Recognition of a fungal clitocypin by a helical minibinder

The target was the peptidase inhibitor clitocypin protein from Rhizoctonia solani AG-3, or possibly one domain of it.

Target sequence: MSLPQAGFYNLRITSSNDPGISPVGGMYATGQTTGNVVRLAALGNVNPEDRQVWQVDYTGEDTIIIQAAGTNDPMTFMHCNQVEDGEPIILGRPTAFTANRIQNEAGLDVISLTLKRTGVVFYAGQNQDNIMVLTADPEVDIPAWLFVSTSPE

The starting binder had 92 residues: SEEAKKKAREKLEKSLELAKAGEMPVNALGRRLFAHMEDVVEAAPEELHEKLEKEFEEVAREAMKVDPKDKEAEEEMRKKLIKKIKEFLEAL

In silico complex, binder last:
């Protein structure tokens, strides 16, 4: 099973335990401006500064960088200042995540995004405040993202 | 470490290959280089870190602003990227 092609996506939060995602609803990675956290919000009901379209590019076979589309500001990539449990993902310089496909019966592009530090794997997920964060070594329900193909706007 | 230098060199050599092949737009090459900046800078001698970081960020930002429909700007930036990537490789 191949990873999704480079392109433009909405990124819907999901998990390894829920790969058969309903086509209606969901919470989506939502960026605002440089330095601000990426948060989860419903698709489409956002301010003009809010961005839910992400440009995904590969920097290796399975490593990707993710930039908010529709801006000329180069500091609008998903970024982690630290690789630590609970670390928020913000807009800034690019952080290269390892993308891993999570197998599912529907054949959907359900992808975990990971960073590794000192043998510990950190997964991009969300916290209880709907902020996109790193989660250290989840044992049961791995946070993941449904890559929903869209256009650059 | 020698492993870090090897990995940084491999990333730069791939970027150089992509730049020379001409299929990847320079704005995408800029995004790729920006993603590698920290790894490459860390692999270089410490006395070069500040200089390399500034040069890396500057060339990447410049490349990211090039409209791929502007063929003259594309070609000029591609030549600059090839030259800069070779310079970054020599610093390792």
């Amino acid at each position: 099973m191949s990873l999704p092609q480079a392109g433009f996506y909405n990124l819907r939060i999901t998990s390894s335990n829920d790969p058969g995602i309903s086509p209606v609803g969901g919470m989506y990675a939502t960026g605002q401006t440089t330095g601000n956290v990426v948060r989860l919000a419903a698709l489409g009901n956002v301010n003009p500064e809010d961005r839910q379209v992400w440009q995904v590019d590969y920097t290796g076979e399975d490593t990707i960088i993710i930039q908010a589309a529709g801006t000329n500001d180069p500091m609008t990539f998903m970024h982690c200042n630290q690789v630590e449990d609970g670390e928020p993902i913000i807009l800034g310089r690019p952080t290269a995540f390892t993308a891993n496909r999570i197998q599912n019966e529907a054949g959907l592009d359900v992808i975990s995004l990971t960073l590794k530090r000192t043998g510990v794997v950190f997964y991009a997920g969300q916290n209880q405040d709907n902020i996109m964060v790193l989660t250290a070594d989840p044992e049961v329900d791995i946070p993941a993202w449904l890559f929903v193909s869209t256009s650059p706007e | 470490s020698e492993e870090a230098k090897k990995k940084a060199r491999e990333k730069l050599e791939k970027s150089l290959e992509l730049a020379k092949a001409g299929e990847m737009p320079v704005n995408a090459l800029g995004r790729r280089l920006f993603a590698h900046m920290e790894d490459v800078v860390e692999a270089a001698p410490e006395e070069l870190h500040e200089k390399l970081e500034k040069e890396f960020e500057e060339v990447a930002r410049e490349a990211m602003k090039v409209d791929p429909k502007d063929k003259e700007a594309e070609e000029e930036m591609r030549k600059k990227l090839i030259k800069k990537i070779k310079e970054f490789l020599e610093a390792l």

The site combined strand residues, including D57 and I65, with loops bearing T59, P74, M75, F77, R93 and P94. From the binder's second helix, R31 formed a salt bridge with target D57, while F34 and A35 covered nonpolar surface. From its third helix, E53 and E57 paired with target R93, and R61 and M64 rested on target P74.

All structures and binding effects described here were computed, and none was measured. Each mutant was built on and compared with the template, the best design up to that point.

In comparison to the template, the binder carrying E57K showed a predicted loss of affinity. The glutamate had formed a salt bridge with target R93, and with lysine no reliable binding pose emerged. Placing a positive charge beside that arginine may have been the difficulty.

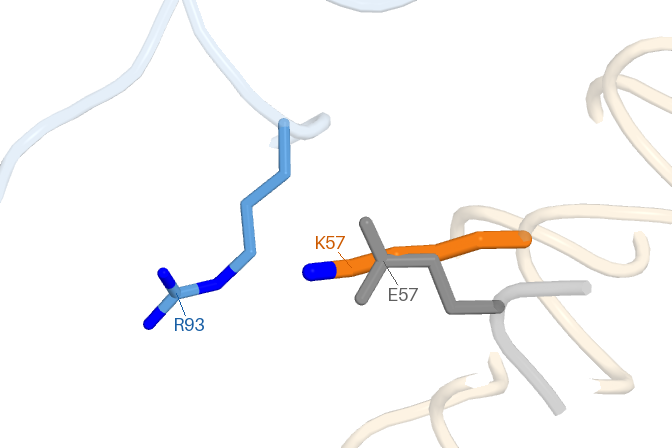
The E57K swap beside target R93, with the old side chain gray, the new one orange and target residues blue. Here and below, any dashes link polar atoms that lie close in one sampled model; a bond that most other predictions lack is treated as absent in the text.

The modeling suggested that R31N with R61V loosened binding. Binder R31 had paired with target D57 and lain against F77, while binder R61 had covered target P74. Both replacements were shorter and neutral, so the salt bridge could not survive. The mutant had no dependable pose, and the two effects could not be separated.

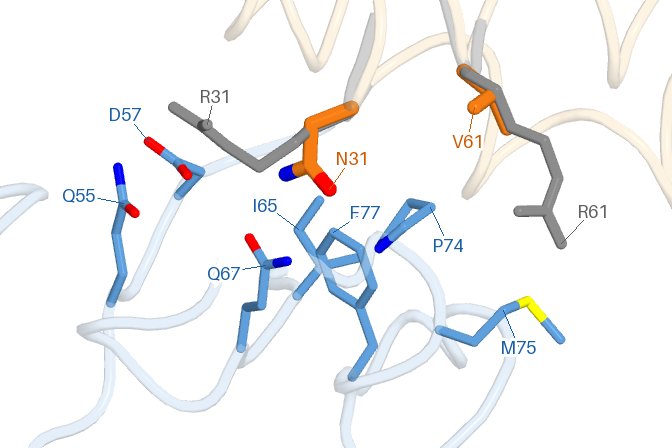
R31N and R61V laid onto the template's pose, near target D57, P74 and F77.

R31K with R61Y also seemed unfavorable to predicted binding, and again the binder could not be placed with confidence. Lysine kept the charge at position 31 but lacked arginine's flat, hydrogen-bonding guanidinium group. That difference may have mattered, as may the rigid ring introduced where binder R61 had met target P74.

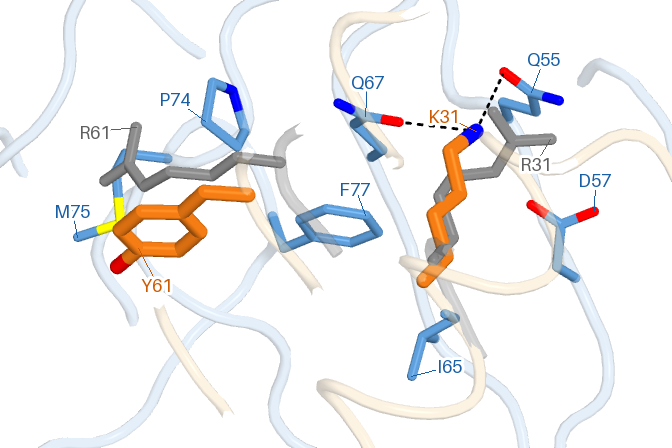
R31K and R61Y near target D57, P74 and F77.

Predicted engagement of the target by the F34I and A60L mutant intensified. In the second helix, isoleucine kept the phenylalanine's contacts with target M75 and P94, giving up R93 and reaching F77. In the third, alanine had made no steady contact, whereas leucine reached target P74 and F77, plausibly burying more of this nonpolar patch. Binder R31 also gained a hydrogen bond to target Q55, while binder M64 left F77. Both swaps entered the template.

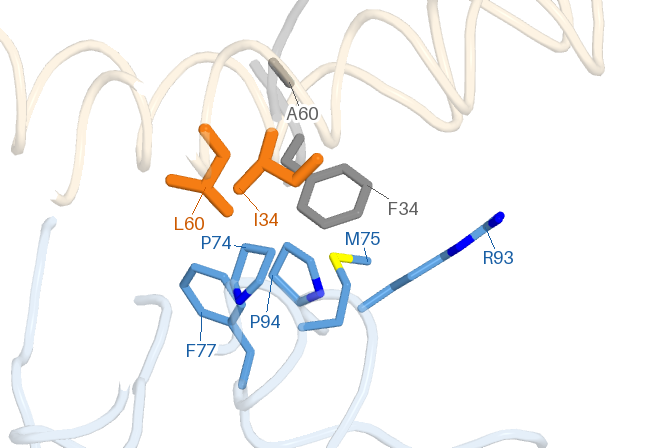
F34I and A60L among target P74, M75, F77, R93 and P94.

Against this new template, the binder carrying R31Q and E57R showed a large computed loss of affinity and no credible pose. Glutamine could not reproduce the salt bridge to target D57, and arginine at binder position 57 brought a like charge toward target R93. Either could have been disruptive.

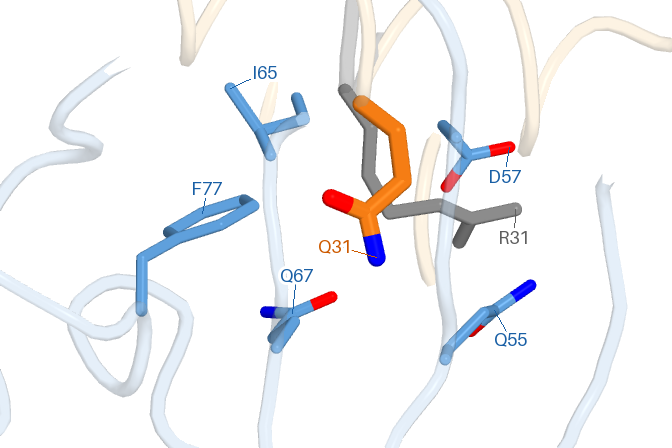
R31Q laid onto the template's pose, near target Q55, D57 and F77.

The modeled complex suggested that I34Y with L60F left binding about the same. Tyrosine retained target F77 and P94 and exchanged M75 for P74, while phenylalanine retained P74 and F77 and added N72. Binder A35 picked up target P94, and binder M64 moved from P74 to N72. The patch apparently accommodated both rings without net benefit, and the template was kept.

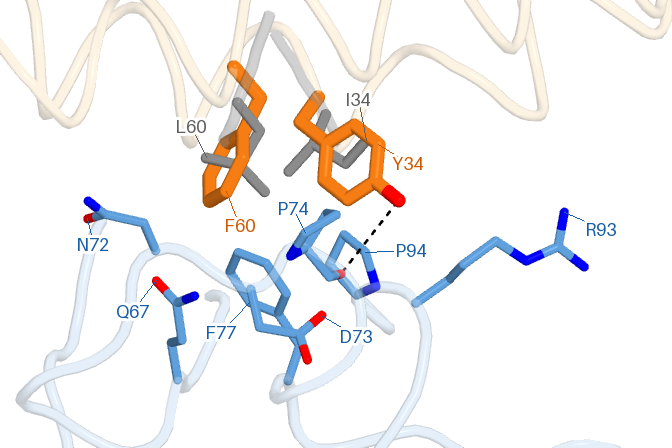
I34Y and L60F near target N72, P74, F77 and P94.

It seemed from the prediction that R31N with L60W was unfavorable to binding. The pose shifted. Asparagine touched target F77 and P94 but lacked the arginine's links to Q55 and D57, and tryptophan lay on M75, R93 and P94 instead of P74 and F77. Binder H36 gained a hydrogen bond to the backbone of target T59, but binder I34 lost F77 and A35 lost I65. The missing polar anchor, the bulky indole or both may have displaced the helices.

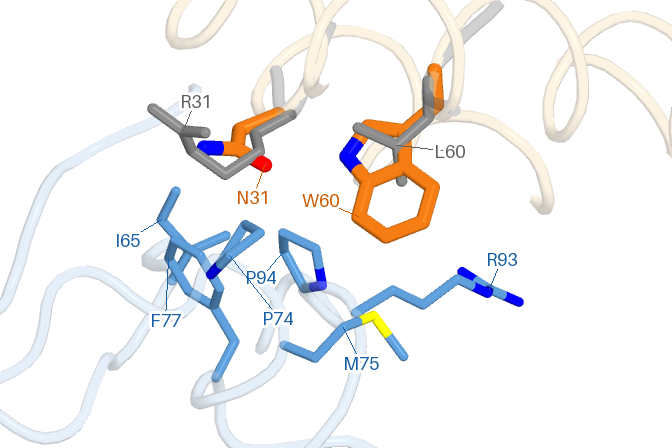
R31N and L60W near target P74, M75, F77, R93 and P94, with the template laid onto the new pose.

Computed engagement by the A35L mutant waned. The alanine, in the second helix, had sat against target I65, and leucine met T59 and P94 instead. A methyl group probably suited this close approach, where a larger side chain had to find room elsewhere.

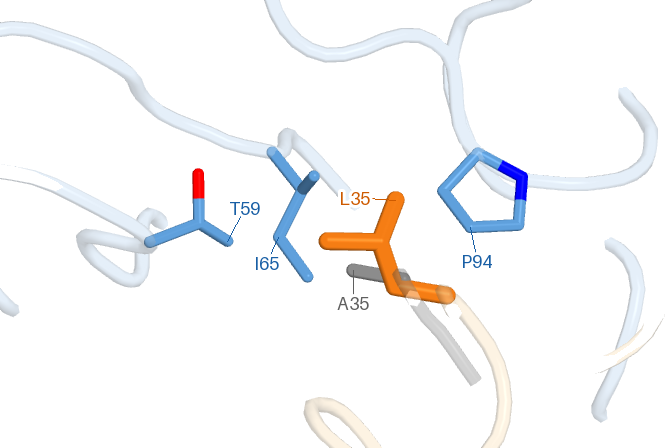
A35L among target T59, I65 and P94.

Relative to the template, the binder carrying R31Y showed a large predicted drop in affinity, with no trustworthy pose. This swap isolated position 31. Tyrosine might still have packed against target F77, but it could not supply arginine's combination of a salt bridge to D57 and a hydrogen bond to Q55, which appeared to anchor the second helix.

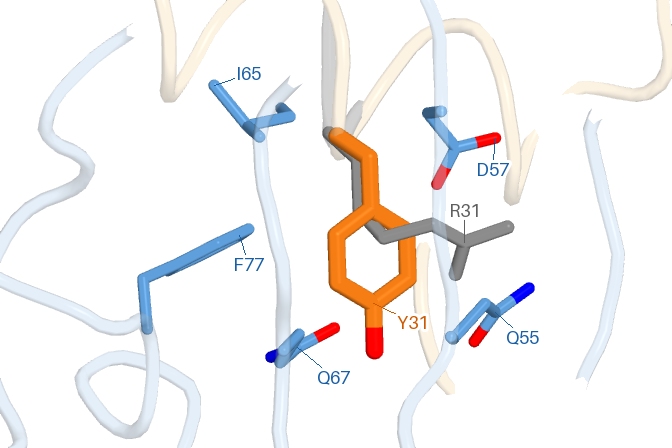
R31Y laid onto the template's pose, near target Q55, D57 and F77.

The modeling indicated that I34L with R61H greatly loosened binding. Binder I34 had contacted target M75, F77 and P94, and binder R61 had contacted P74. No convincing pose remained, and the contacts did not explain so large an effect, particularly as leucine was a conservative replacement.

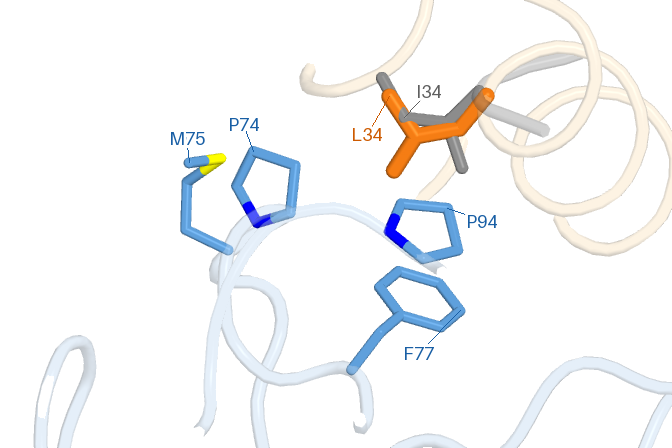
I34L near target P74, M75, F77 and P94.

R32H with E57P seemed highly favorable to predicted binding. In the second helix, R32 had only grazed target Y58 and T59, whereas histidine settled against T59. In the third, proline kept the contact with target M75 but gave up the salt bridge to R93, and binder M64 gained target N72. The bridge was thus dispensable here, suggesting that the earlier lysine and arginine at position 57 did more than remove it. A compact, nonpolar ring may have suited M75, though neither swap could be credited alone. Both passed into the template.

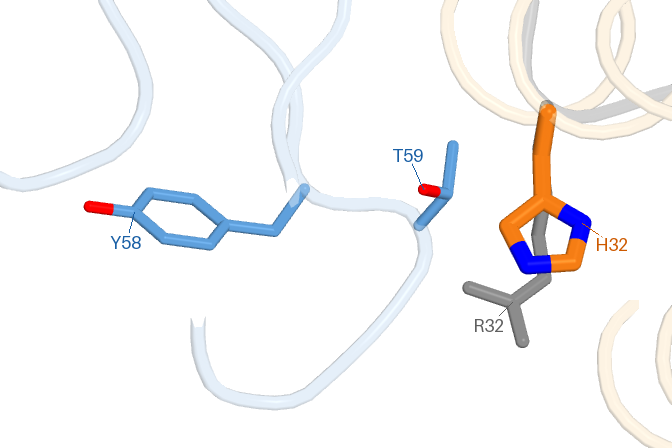
R32H beside target Y58 and T59.

Modeled engagement by the A35Y and M64L mutant waned sharply. Tyrosine kept target I65 and spread onto T59, P94 and A96, while leucine in the third helix preserved methionine's contacts with N72 and P74. The wider contact probably reflected crowding at position 35, although a cost from M64L could not be excluded.

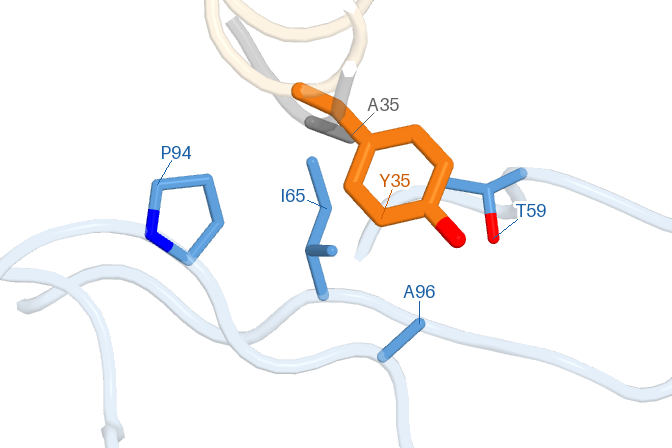
A35Y among target T59, I65, P94 and A96.

In comparison to the template, the binder carrying I34F showed a predicted gain in affinity. Isoleucine had by then been touching only target F77 and P94. The restored phenylalanine spanned M75 and R93 as well, and binder P57 gained target P74. The broad ring appeared to fill the space between the loops better, which hinted that A60L had driven the earlier joint gain. F34 was carried forward.

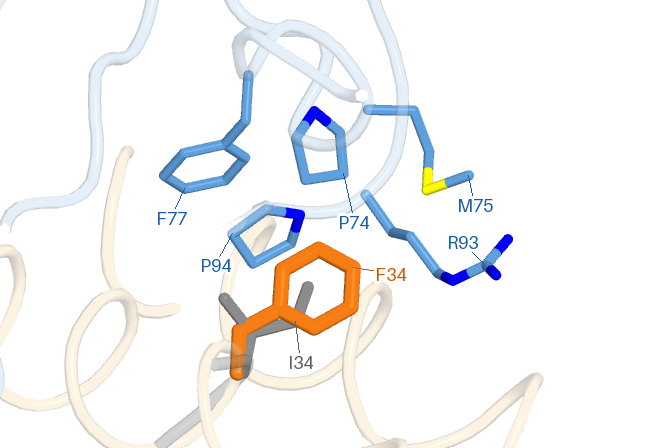
I34F among target P74, M75, F77, R93 and P94.

The modeled complex suggested that A35L with P57K loosened binding. Leucine reached beyond target I65 to T59, P94 and A96, and lysine kept proline's contacts with P74 and M75. Binder F34 lost target R93 and gained P74. Because A35L alone had been unfavorable in an earlier template, the lysine's share was uncertain.

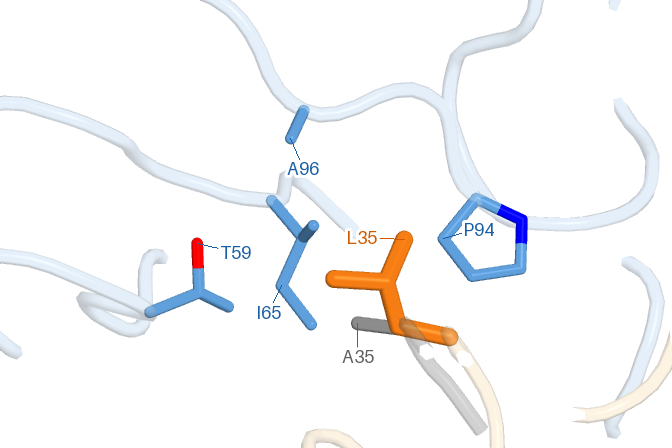
A35L with target T59, I65, P94 and A96.

A35L with P45A seemed strongly unfavorable in the prediction, leaving no well-defined pose. Leucine again replaced the small contact with target I65. Binder P45 lay in a loop without steady target contact, so any added harm was presumably indirect, perhaps through the turn between the helices.

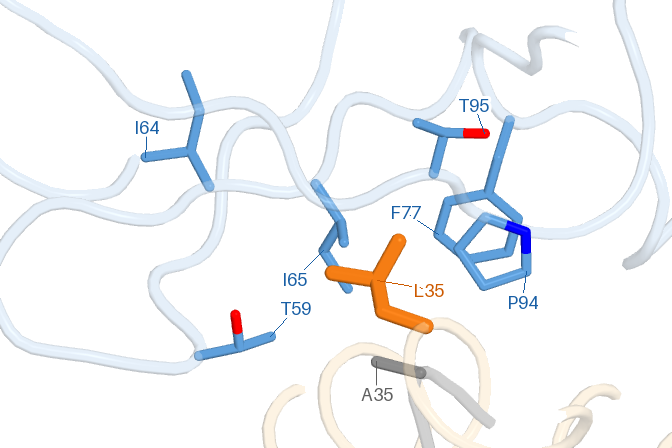
A35L laid onto the template's pose, near target T59, I65 and P94.

The best design overall carried R32H, E57P and A60L, with F34 as at the start. It was predicted to bind far better than the starting binder, through a confidently modeled interface.

Final sequence: SEEAKKKAREKLEKSLELAKAGEMPVNALGRHLFAHMEDVVEAAPEELHEKLEKEFPEVLREAMKVDPKDKEAEEEMRKKLIKKIKEFLEAL

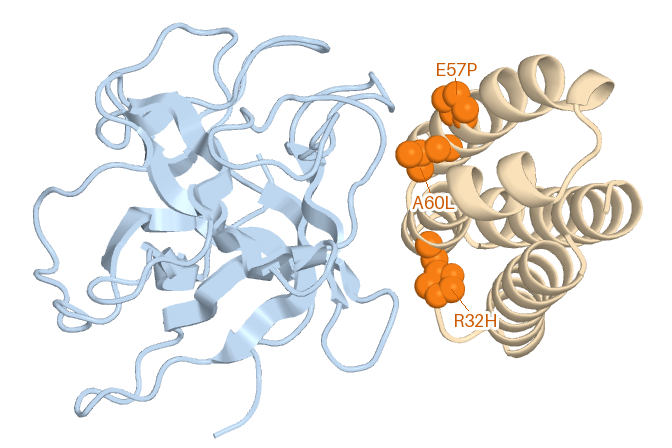
The final complex, with the target pale blue, the binder pale orange and side chains that differ from the start as orange spheres.

The predictions favored a polar anchor beside a closely fitted nonpolar patch. Binder position 31 called for arginine, joining target Q55 and D57 over F77, and every mutant that replaced it fared worse. Position 34 preferred phenylalanine to isoleucine across target M75, F77, R93 and P94, while position 35 favored a small alanine against I65. Leucine at position 60 covered target P74 and F77, supported by binder P57, R61 and M64 along the same loop. Histidine at position 32 was favored together with P57, though it kept no steady contact in the final model, where binder M37 and a salt bridge from E38 engaged target R93. The changes to avoid were loss of R31 and bulk at position 35. Positive charge at 57, tryptophan at 60 and replacement of R61 also accompanied predicted losses, but only E57K among these was tested alone.